Engineer: Which surface does the binder cover? The target is a Brevibacterium acetyltransferase (GNAT) domain-containing protein, and the design is a 68-residue minibinder.

Target sequence: MRWHDRRHFRDQTRSGITYSSNTLPSRSELLKLYDSVGWSAYTSEPERLIRSVLSSAHVVCARQAGTLVGMARVVSDFGTLVYLQDVLVDPGMQRRGIGAELVVRVLAPFADVRQTVMLTDADPGLTVFYTSLGFSEAAPSAGATVRAFVR

Starting binder: MTVEEFGAYLEKELDEYLREQAEQNEEKKELYEASGGSAEEYERVLENQKGVFIMYFKYEYEAFKAAQ

A model of the two together, with the target as the first chain:
Amino acid sequence: MRWHDRRHFRDQTRSGITYSSNTLPSRSELLKLYDSVGWSAYTSEPERLIRSVLSSAHVVCARQAGTLVGMARVVSDFGTLVYLQDVLVDPGMQRRGIGAELVVRVLAPFADVRQTVMLTDADPGLTVFYTSLGFSEAAPSAGATVRAFVR
Amino acid sequence: MTVEEFGAYLEKELDEYLREQAEQNEEKKELYEASGGSAEEYERVLENQKGVFIMYFKYEYEAFKAAQ
């Protein structure tokens, strides 16, 4: 049953969106997507961004009719930690379940990894989004027994 | 579908996936070098990326077998 849902893991189309794993976006596609979501600090250092994306353990791209409209990537040691780094959806394509699908797909190989971690903006909508995907906020008010430290 | 048939199916899907990914290896290495990295170091990244899908398909096989 579950294997049918990912039977064509390499390329799988849902609601007109094709998802693919570790398929290289072009340099221009990557920079355009990051700019479209306002992450200009990343695109102002394009070589660093490209090396970082290429070094990801897993990258999932979402395309509509060949156009890159979303991406998610993770960093991992394949055993104790997977860090959900970038989840991007073109602003014109948001609220269609693409972000949720990207997160589910990019994390799927890491189901047996001890810890999954991510950071996101202080935005109630993002809190609701990631909670709906099974994440728990690392805060005393959420009953967490761990704390996050960021610099 | 039997456990054996499912295993053969998954192996075929994994082989096709790895072949498609390998077609991109030279382009990825060239882009990594053009971005200031070392192609030799990037070979380890490419091997690790293959490991992701080997691990994923092994996990799927074991889950299917356990559900029988």

Analyst: Its two helices cover a loop-rich surface, including target Trp3, Phe9, Arg10, Asn22, Leu24, Phe78 and Pro109, plus a helix bearing Glu47, Ile50, Arg51 and Leu54. All structures and outcomes here are computed predictions, not measurements. Each mutant is compared with the parent sequence, the best design so far.

Engineer: Binder Phe6 rests against target Trp3. What's the binding verdict on F6Y?

Analyst: Indifferent: no real change is predicted. Tyrosine keeps that contact, so this spot on the first helix seems to accept either ring. The swap is left out.

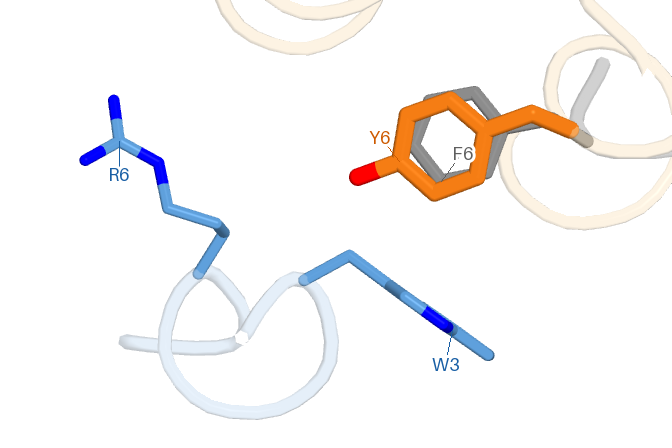
F6Y, with the old side chain gray, the new one orange, and target Trp3 and Arg6 blue. Each close-up shows one of several predicted models, with close polar atoms joined by dashes; only those that persist from model to model count as bonds in the text.

Engineer: Binder Glu13 forms a salt bridge with target Arg10. Does binding survive E13A intact?

Analyst: Yes, predicted binding is essentially intact. Alanine has no lasting target contact, suggesting the bridge adds little, as is common for charge pairs exposed to water. With no gain, Glu13 stays.

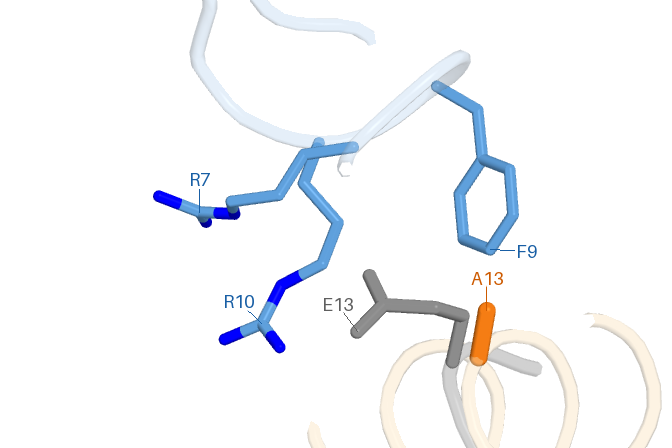
E13A beside target Arg7, Phe9 and Arg10.

Engineer: Phe57, on the binder's second helix, has no consistent target contact. Good or bad for binding: F57W?

Analyst: Neither, by prediction. The larger ring only grazes target Phe9, which binder Glu13 now also meets. Apparently that adds too little, and Phe57 remains.

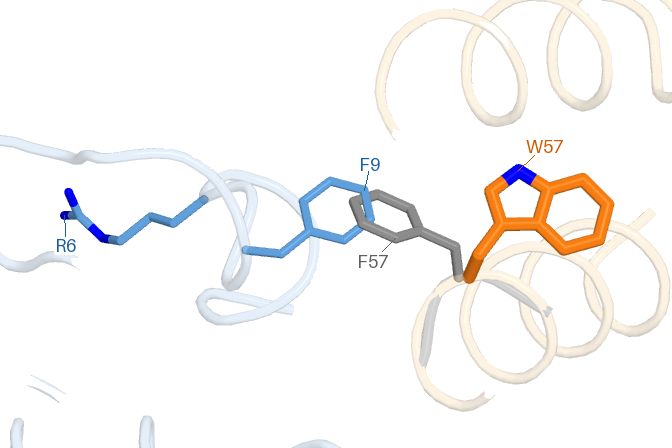
F57W with target Arg6 and Phe9.

Engineer: Leu10, on the binder's first helix, also lacks a regular target partner. Characterise the effect of L10D.

Analyst: Unfavorable: predicted binding suffers, although aspartate forms a salt bridge with target Arg7. Replacing a hydrophobic residue with a charged, poor helix former may cost more than the bridge returns. Leu10 stays.

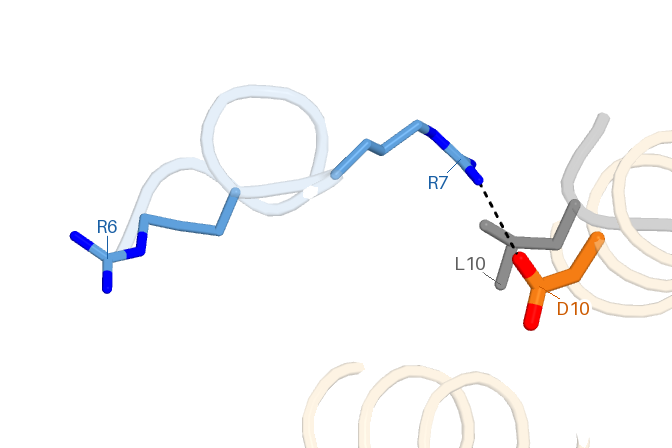
L10D near target Arg6 and Arg7.

Engineer: Binder Phe53 lies against target Phe9 and Asn22. Is the F53L mutant predicted to strengthen or weaken binding?

Analyst: Predicted to weaken it. Leucine meets target Ser21 instead, and the binder shifts. Despite some new contacts, its Phe6 and Tyr9 leave target Trp3, and its Glu13 loses target Arg10. The ring probably helps seat the binder across these loops, and it is retained.

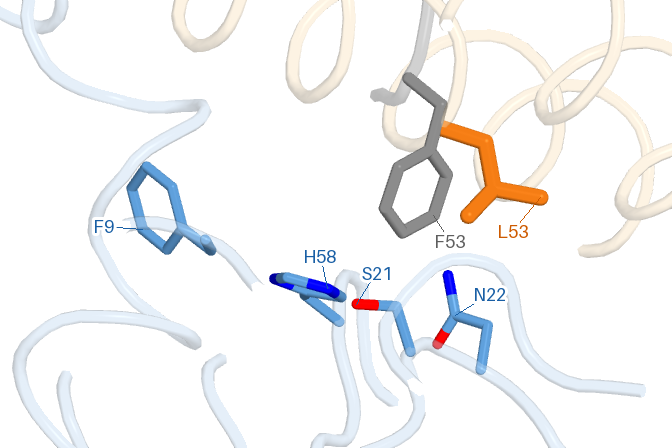
F53L among target Phe9, Ser21, Asn22 and His58.

Engineer: Back to binder Leu10, which holds nothing on the target. True or false: compared with the parent sequence, L10I changes binding very little.

Analyst: True, as modelled. Isoleucine makes no lasting contact either and is not adopted. Set beside aspartate, it suggests that hydrophobic character matters more here than exact shape.

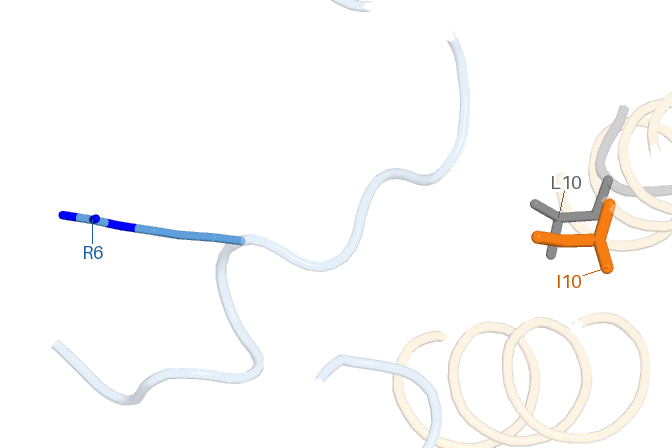
L10I near target Arg6.

Engineer: Binder Tyr32 leans on Arg51 and Leu54 of the target helix. What's the verdict on Y32W?

Analyst: Unfavorable: weaker predicted binding. Tryptophan keeps those partners and adds target Ser55, but binder Lys28 and Tyr42 lose their hold on target Leu54. The bulkier ring may crowd its neighbors, and the swap is dropped.

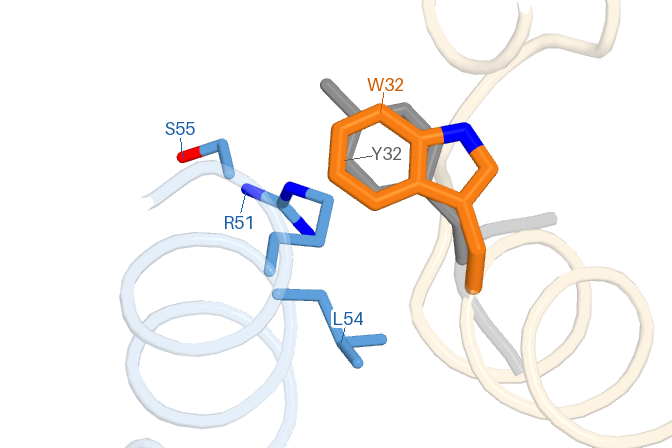
Y32W with target Arg51, Leu54 and Ser55.

Engineer: Binder Met55 touches Phe78 in a target loop. Does binding survive M55Q intact?

Analyst: Yes, and it is predicted to improve, so M55Q enters the parent sequence. Glutamine itself has no stable target contact. Elsewhere, binder Tyr17 gains a hydrogen bond to target Asn22, binder Phe53 trades target Phe9 for Pro109, and binder Phe57 reaches that Phe9. The benefit may come indirectly from this rearrangement.

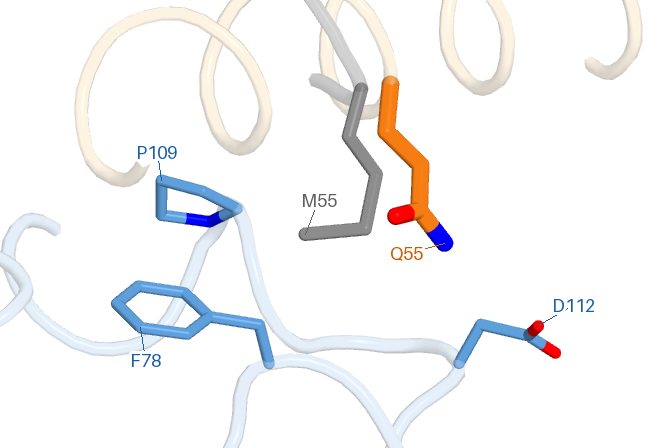
M55Q beside target Phe78, Pro109 and Asp112.

Engineer: Binder Glu60 pairs with target Arg6 in the starting design, but has no firm partner in the current parent sequence. Good or bad: E60Y?

Analyst: Good for predicted binding, and it is carried forward. Tyrosine settles against target His4 and Phe9, the binder shifts, and its Tyr17 gains a hydrogen bond to the backbone of target Ser21. A ring plausibly suits this aromatic patch better than an unpaired charge.

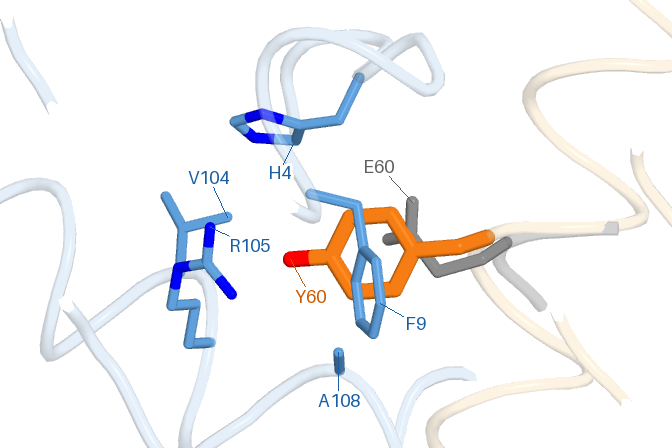
E60Y, with the old binder laid onto the new pose, near target His4, Phe9, Val104, Arg105 and Ala108.

Engineer: Binder Leu14 makes no sustained contact with the target. Characterise the effect of L14I.

Analyst: Very unfavorable: computed binding suffers badly, so Leu14 stays. Isoleucine does not engage the target either, but binder Tyr17 and Glu20 lose contacts at target Ser21 and Asn22. Branching close to the backbone may disturb the binder's own packing and misplace that stretch of helix.

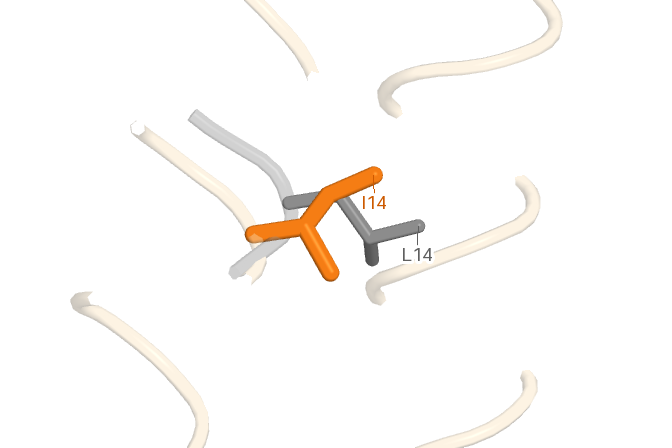
L14I, with no target residue close enough to be drawn.

Engineer: Binder Tyr9 now sits against target Phe9. Is Y9L predicted to strengthen or weaken binding?

Analyst: Predicted to weaken it. Leucine loses that contact, and binder Tyr32 slips off target Ser55. The smaller side chain probably lacks the ring's reach and flat face. Tyr9 is kept.

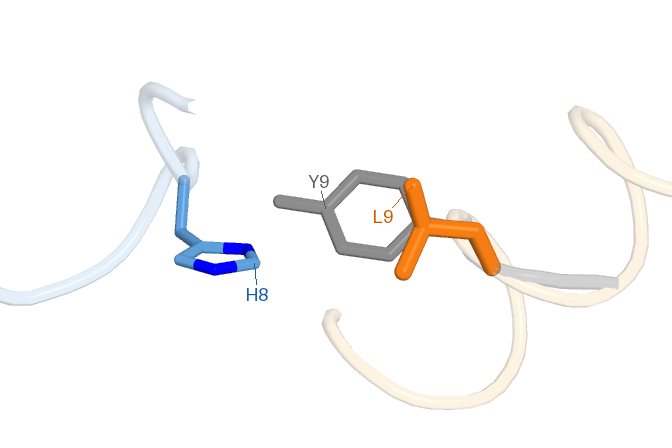
Y9L, with the old binder laid onto the new pose, near target His8.

Engineer: Ala67, near the binder's C-terminus, has no regular target contact. True or false: A67E changes binding very little.

Analyst: False; predicted binding deteriorates sharply, and Ala67 remains. Glutamate hydrogen-bonds to target His4, while binder Glu20 and Phe53 lose target Asn22. The new bond may draw the binder away from better contacts, though that hardly explains so large a drop.

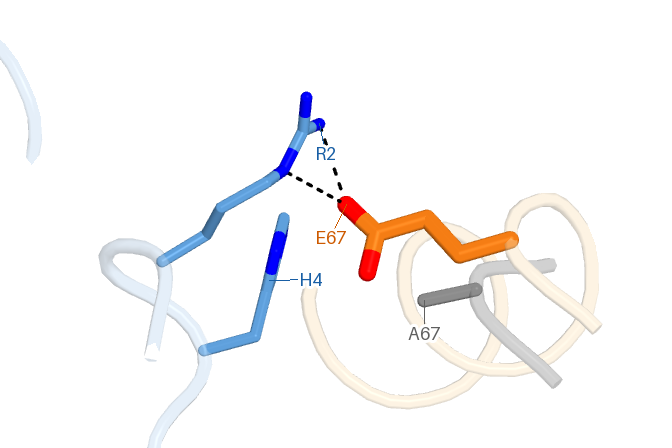
A67E with target Arg2 and His4.

Engineer: Binder Ala34 just brushes Glu47 on the target helix. What's the verdict on A34Y?

Analyst: Unfavorable: far weaker predicted binding. Tyrosine lies more fully against that glutamate and other contacts are unchanged, so they don't explain the loss. The parent sequence keeps alanine.

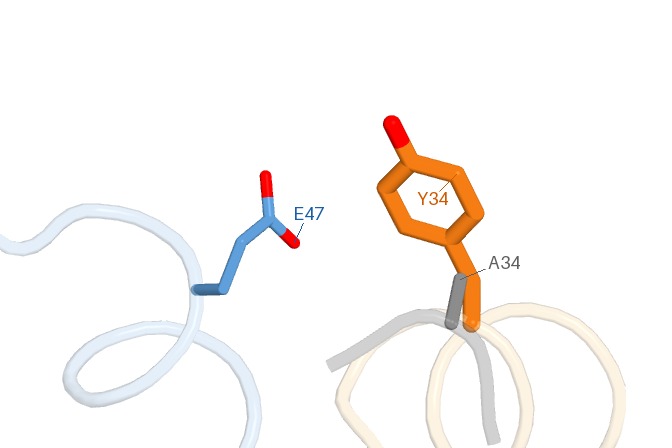
A34Y beside target Glu47.

Engineer: Binder Tyr17 covers target Ser21 and Asn22 and hydrogen-bonds to the Ser21 backbone. Does binding survive Y17K intact?

Analyst: No, it weakens greatly in the prediction. Lysine keeps none of those contacts, and binder Glu20 loses its hydrogen bond to target Asn22. A flexible, charged chain seems a poor substitute for a ring lying along this loop. Tyr17 stays.

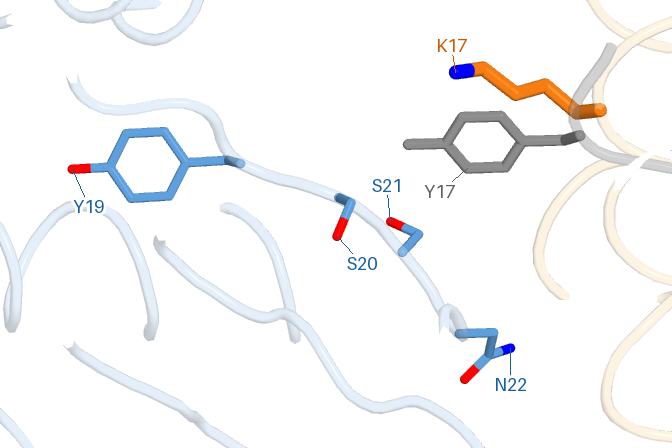
Y17K by target Tyr19, Ser20, Ser21 and Asn22.

Engineer: Binder Tyr32 currently contacts target Arg51, Leu54 and Ser55. Good or bad: Y32F?

Analyst: Good: predicted binding improves, and Y32F joins the parent sequence. Phenylalanine keeps the same partners, while binder Lys28 gains hydrogen bonds to the backbone of target Leu24 and Pro25. Binder Tyr42 loses its bond to the target Leu54 backbone, as with tryptophan, but here still rests on that residue. The site appears to prefer a compact ring with no hydroxyl.

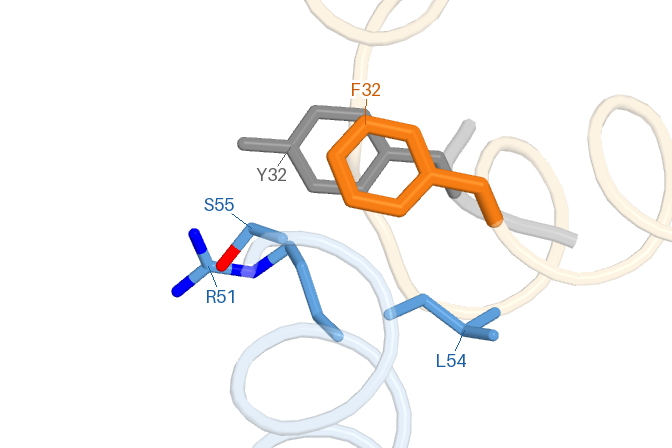
Y32F with target Arg51, Leu54 and Ser55.

Engineer: Binder Tyr17 now touches target Arg10 as well as Ser21 and Asn22, and its backbone bonds to Asn22. Characterise the effect of Y17A.

Analyst: Very unfavorable: modelled binding suffers heavily, and the swap is rejected. Alanine holds nothing on the target, and binder Glu20 and Gln24 lose their bonds to target Asn22. The tyrosine probably supports the surrounding polar network too.

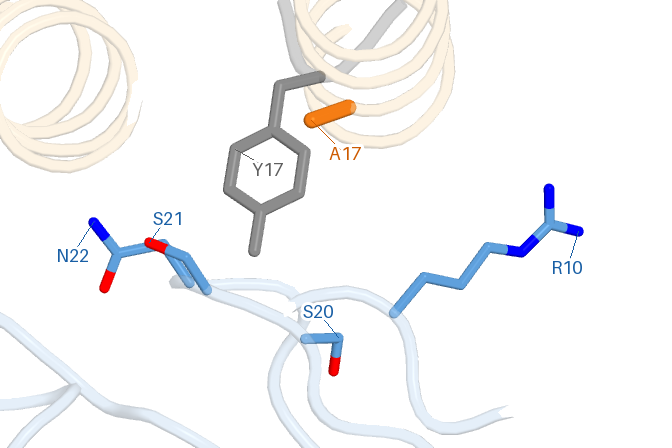
Y17A near target Arg10, Ser20, Ser21 and Asn22.

Engineer: With binder Tyr17 making those same contacts, is Y17L predicted to strengthen or weaken binding?

Analyst: Predicted to weaken it severely. Leucine retains only target Arg10, and binder Gln24 and Lys28 lose hydrogen bonds to the target backbone. Taken with lysine and alanine, this suggests a need for tyrosine's ring, its hydroxyl or both. Tyr17 remains.

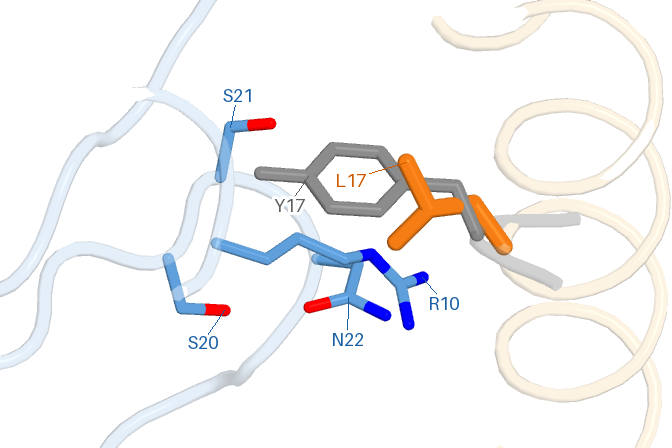
Y17L near target Arg10, Ser20, Ser21 and Asn22.

Engineer: Binder Ser35 nestles against target Glu47, Ile50 and Arg51. True or false: S35T changes binding very little.

Analyst: False; computed binding deteriorates steeply, so Ser35 stays. Threonine hydrogen-bonds to target Arg51 but leaves Glu47 and Ile50, while binder Tyr17 and Glu20 lose target Asn22. An extra methyl in a tight spot may lever the first helix out of place.

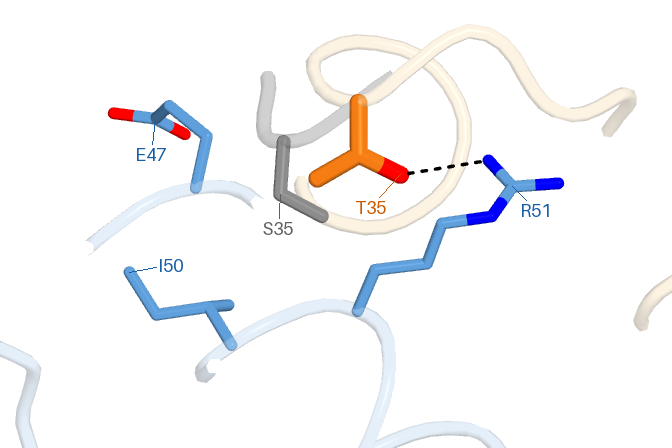
S35T with target Glu47, Ile50 and Arg51.

Engineer: Which design comes out best overall?

Analyst: The one carrying M55Q, E60Y and Y32F. It is predicted to bind far better than the starting design, and its interface is modelled with confidence.

Final binder: MTVEEFGAYLEKELDEYLREQAEQNEEKKELFEASGGSAEEYERVLENQKGVFIQYFKYYYEAFKAAQ

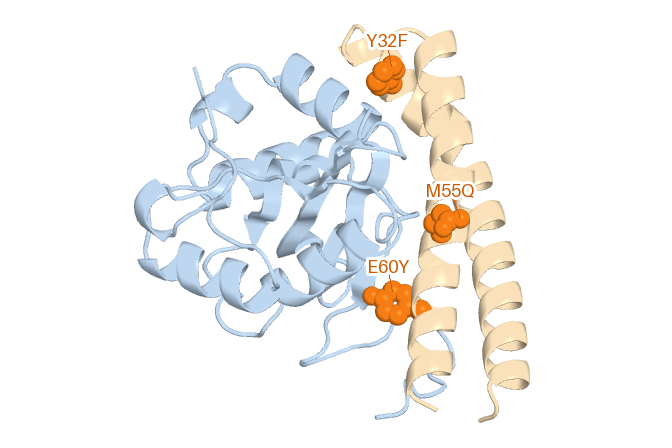
The whole final complex, with the target pale blue, the binder pale orange and the side chains changed by Y32F, M55Q and E60Y as orange spheres.

Engineer: So what does this target want from a binder?

Analyst: The predictions favor aromatic side chains over its loops. Binder Phe6, Tyr9, Phe57 and Tyr60, helped by Leu10, cover the patch formed by target Trp3 and Phe9. Binder Val52, Tyr56 and Tyr59 extend that cover around target Pro109, which Gln55 also touches in the final design. At that binder position, polar glutamine is favored over methionine.

The target loop from Ser21 to Pro25 looks especially demanding. The predictions favor binder Tyr17 and Phe53 against it, with Glu20, Gln24 and Lys28 supplying hydrogen bonds. Most of the large predicted losses come with broken contacts at target Asn22. Against the target helix, they favor hydrophobic Leu31 and Phe32 on the binder, alongside small Ala34 and Ser35.

They argue against removing the rings at binder positions 9, 17 and 53, adding bulk at 32, 34 or 35, putting isoleucine at 14, or introducing aspartate at 10 or glutamate at 67. A new salt bridge or hydrogen bond can accompany weaker predicted binding, so judge each swap by what happens across the whole interface.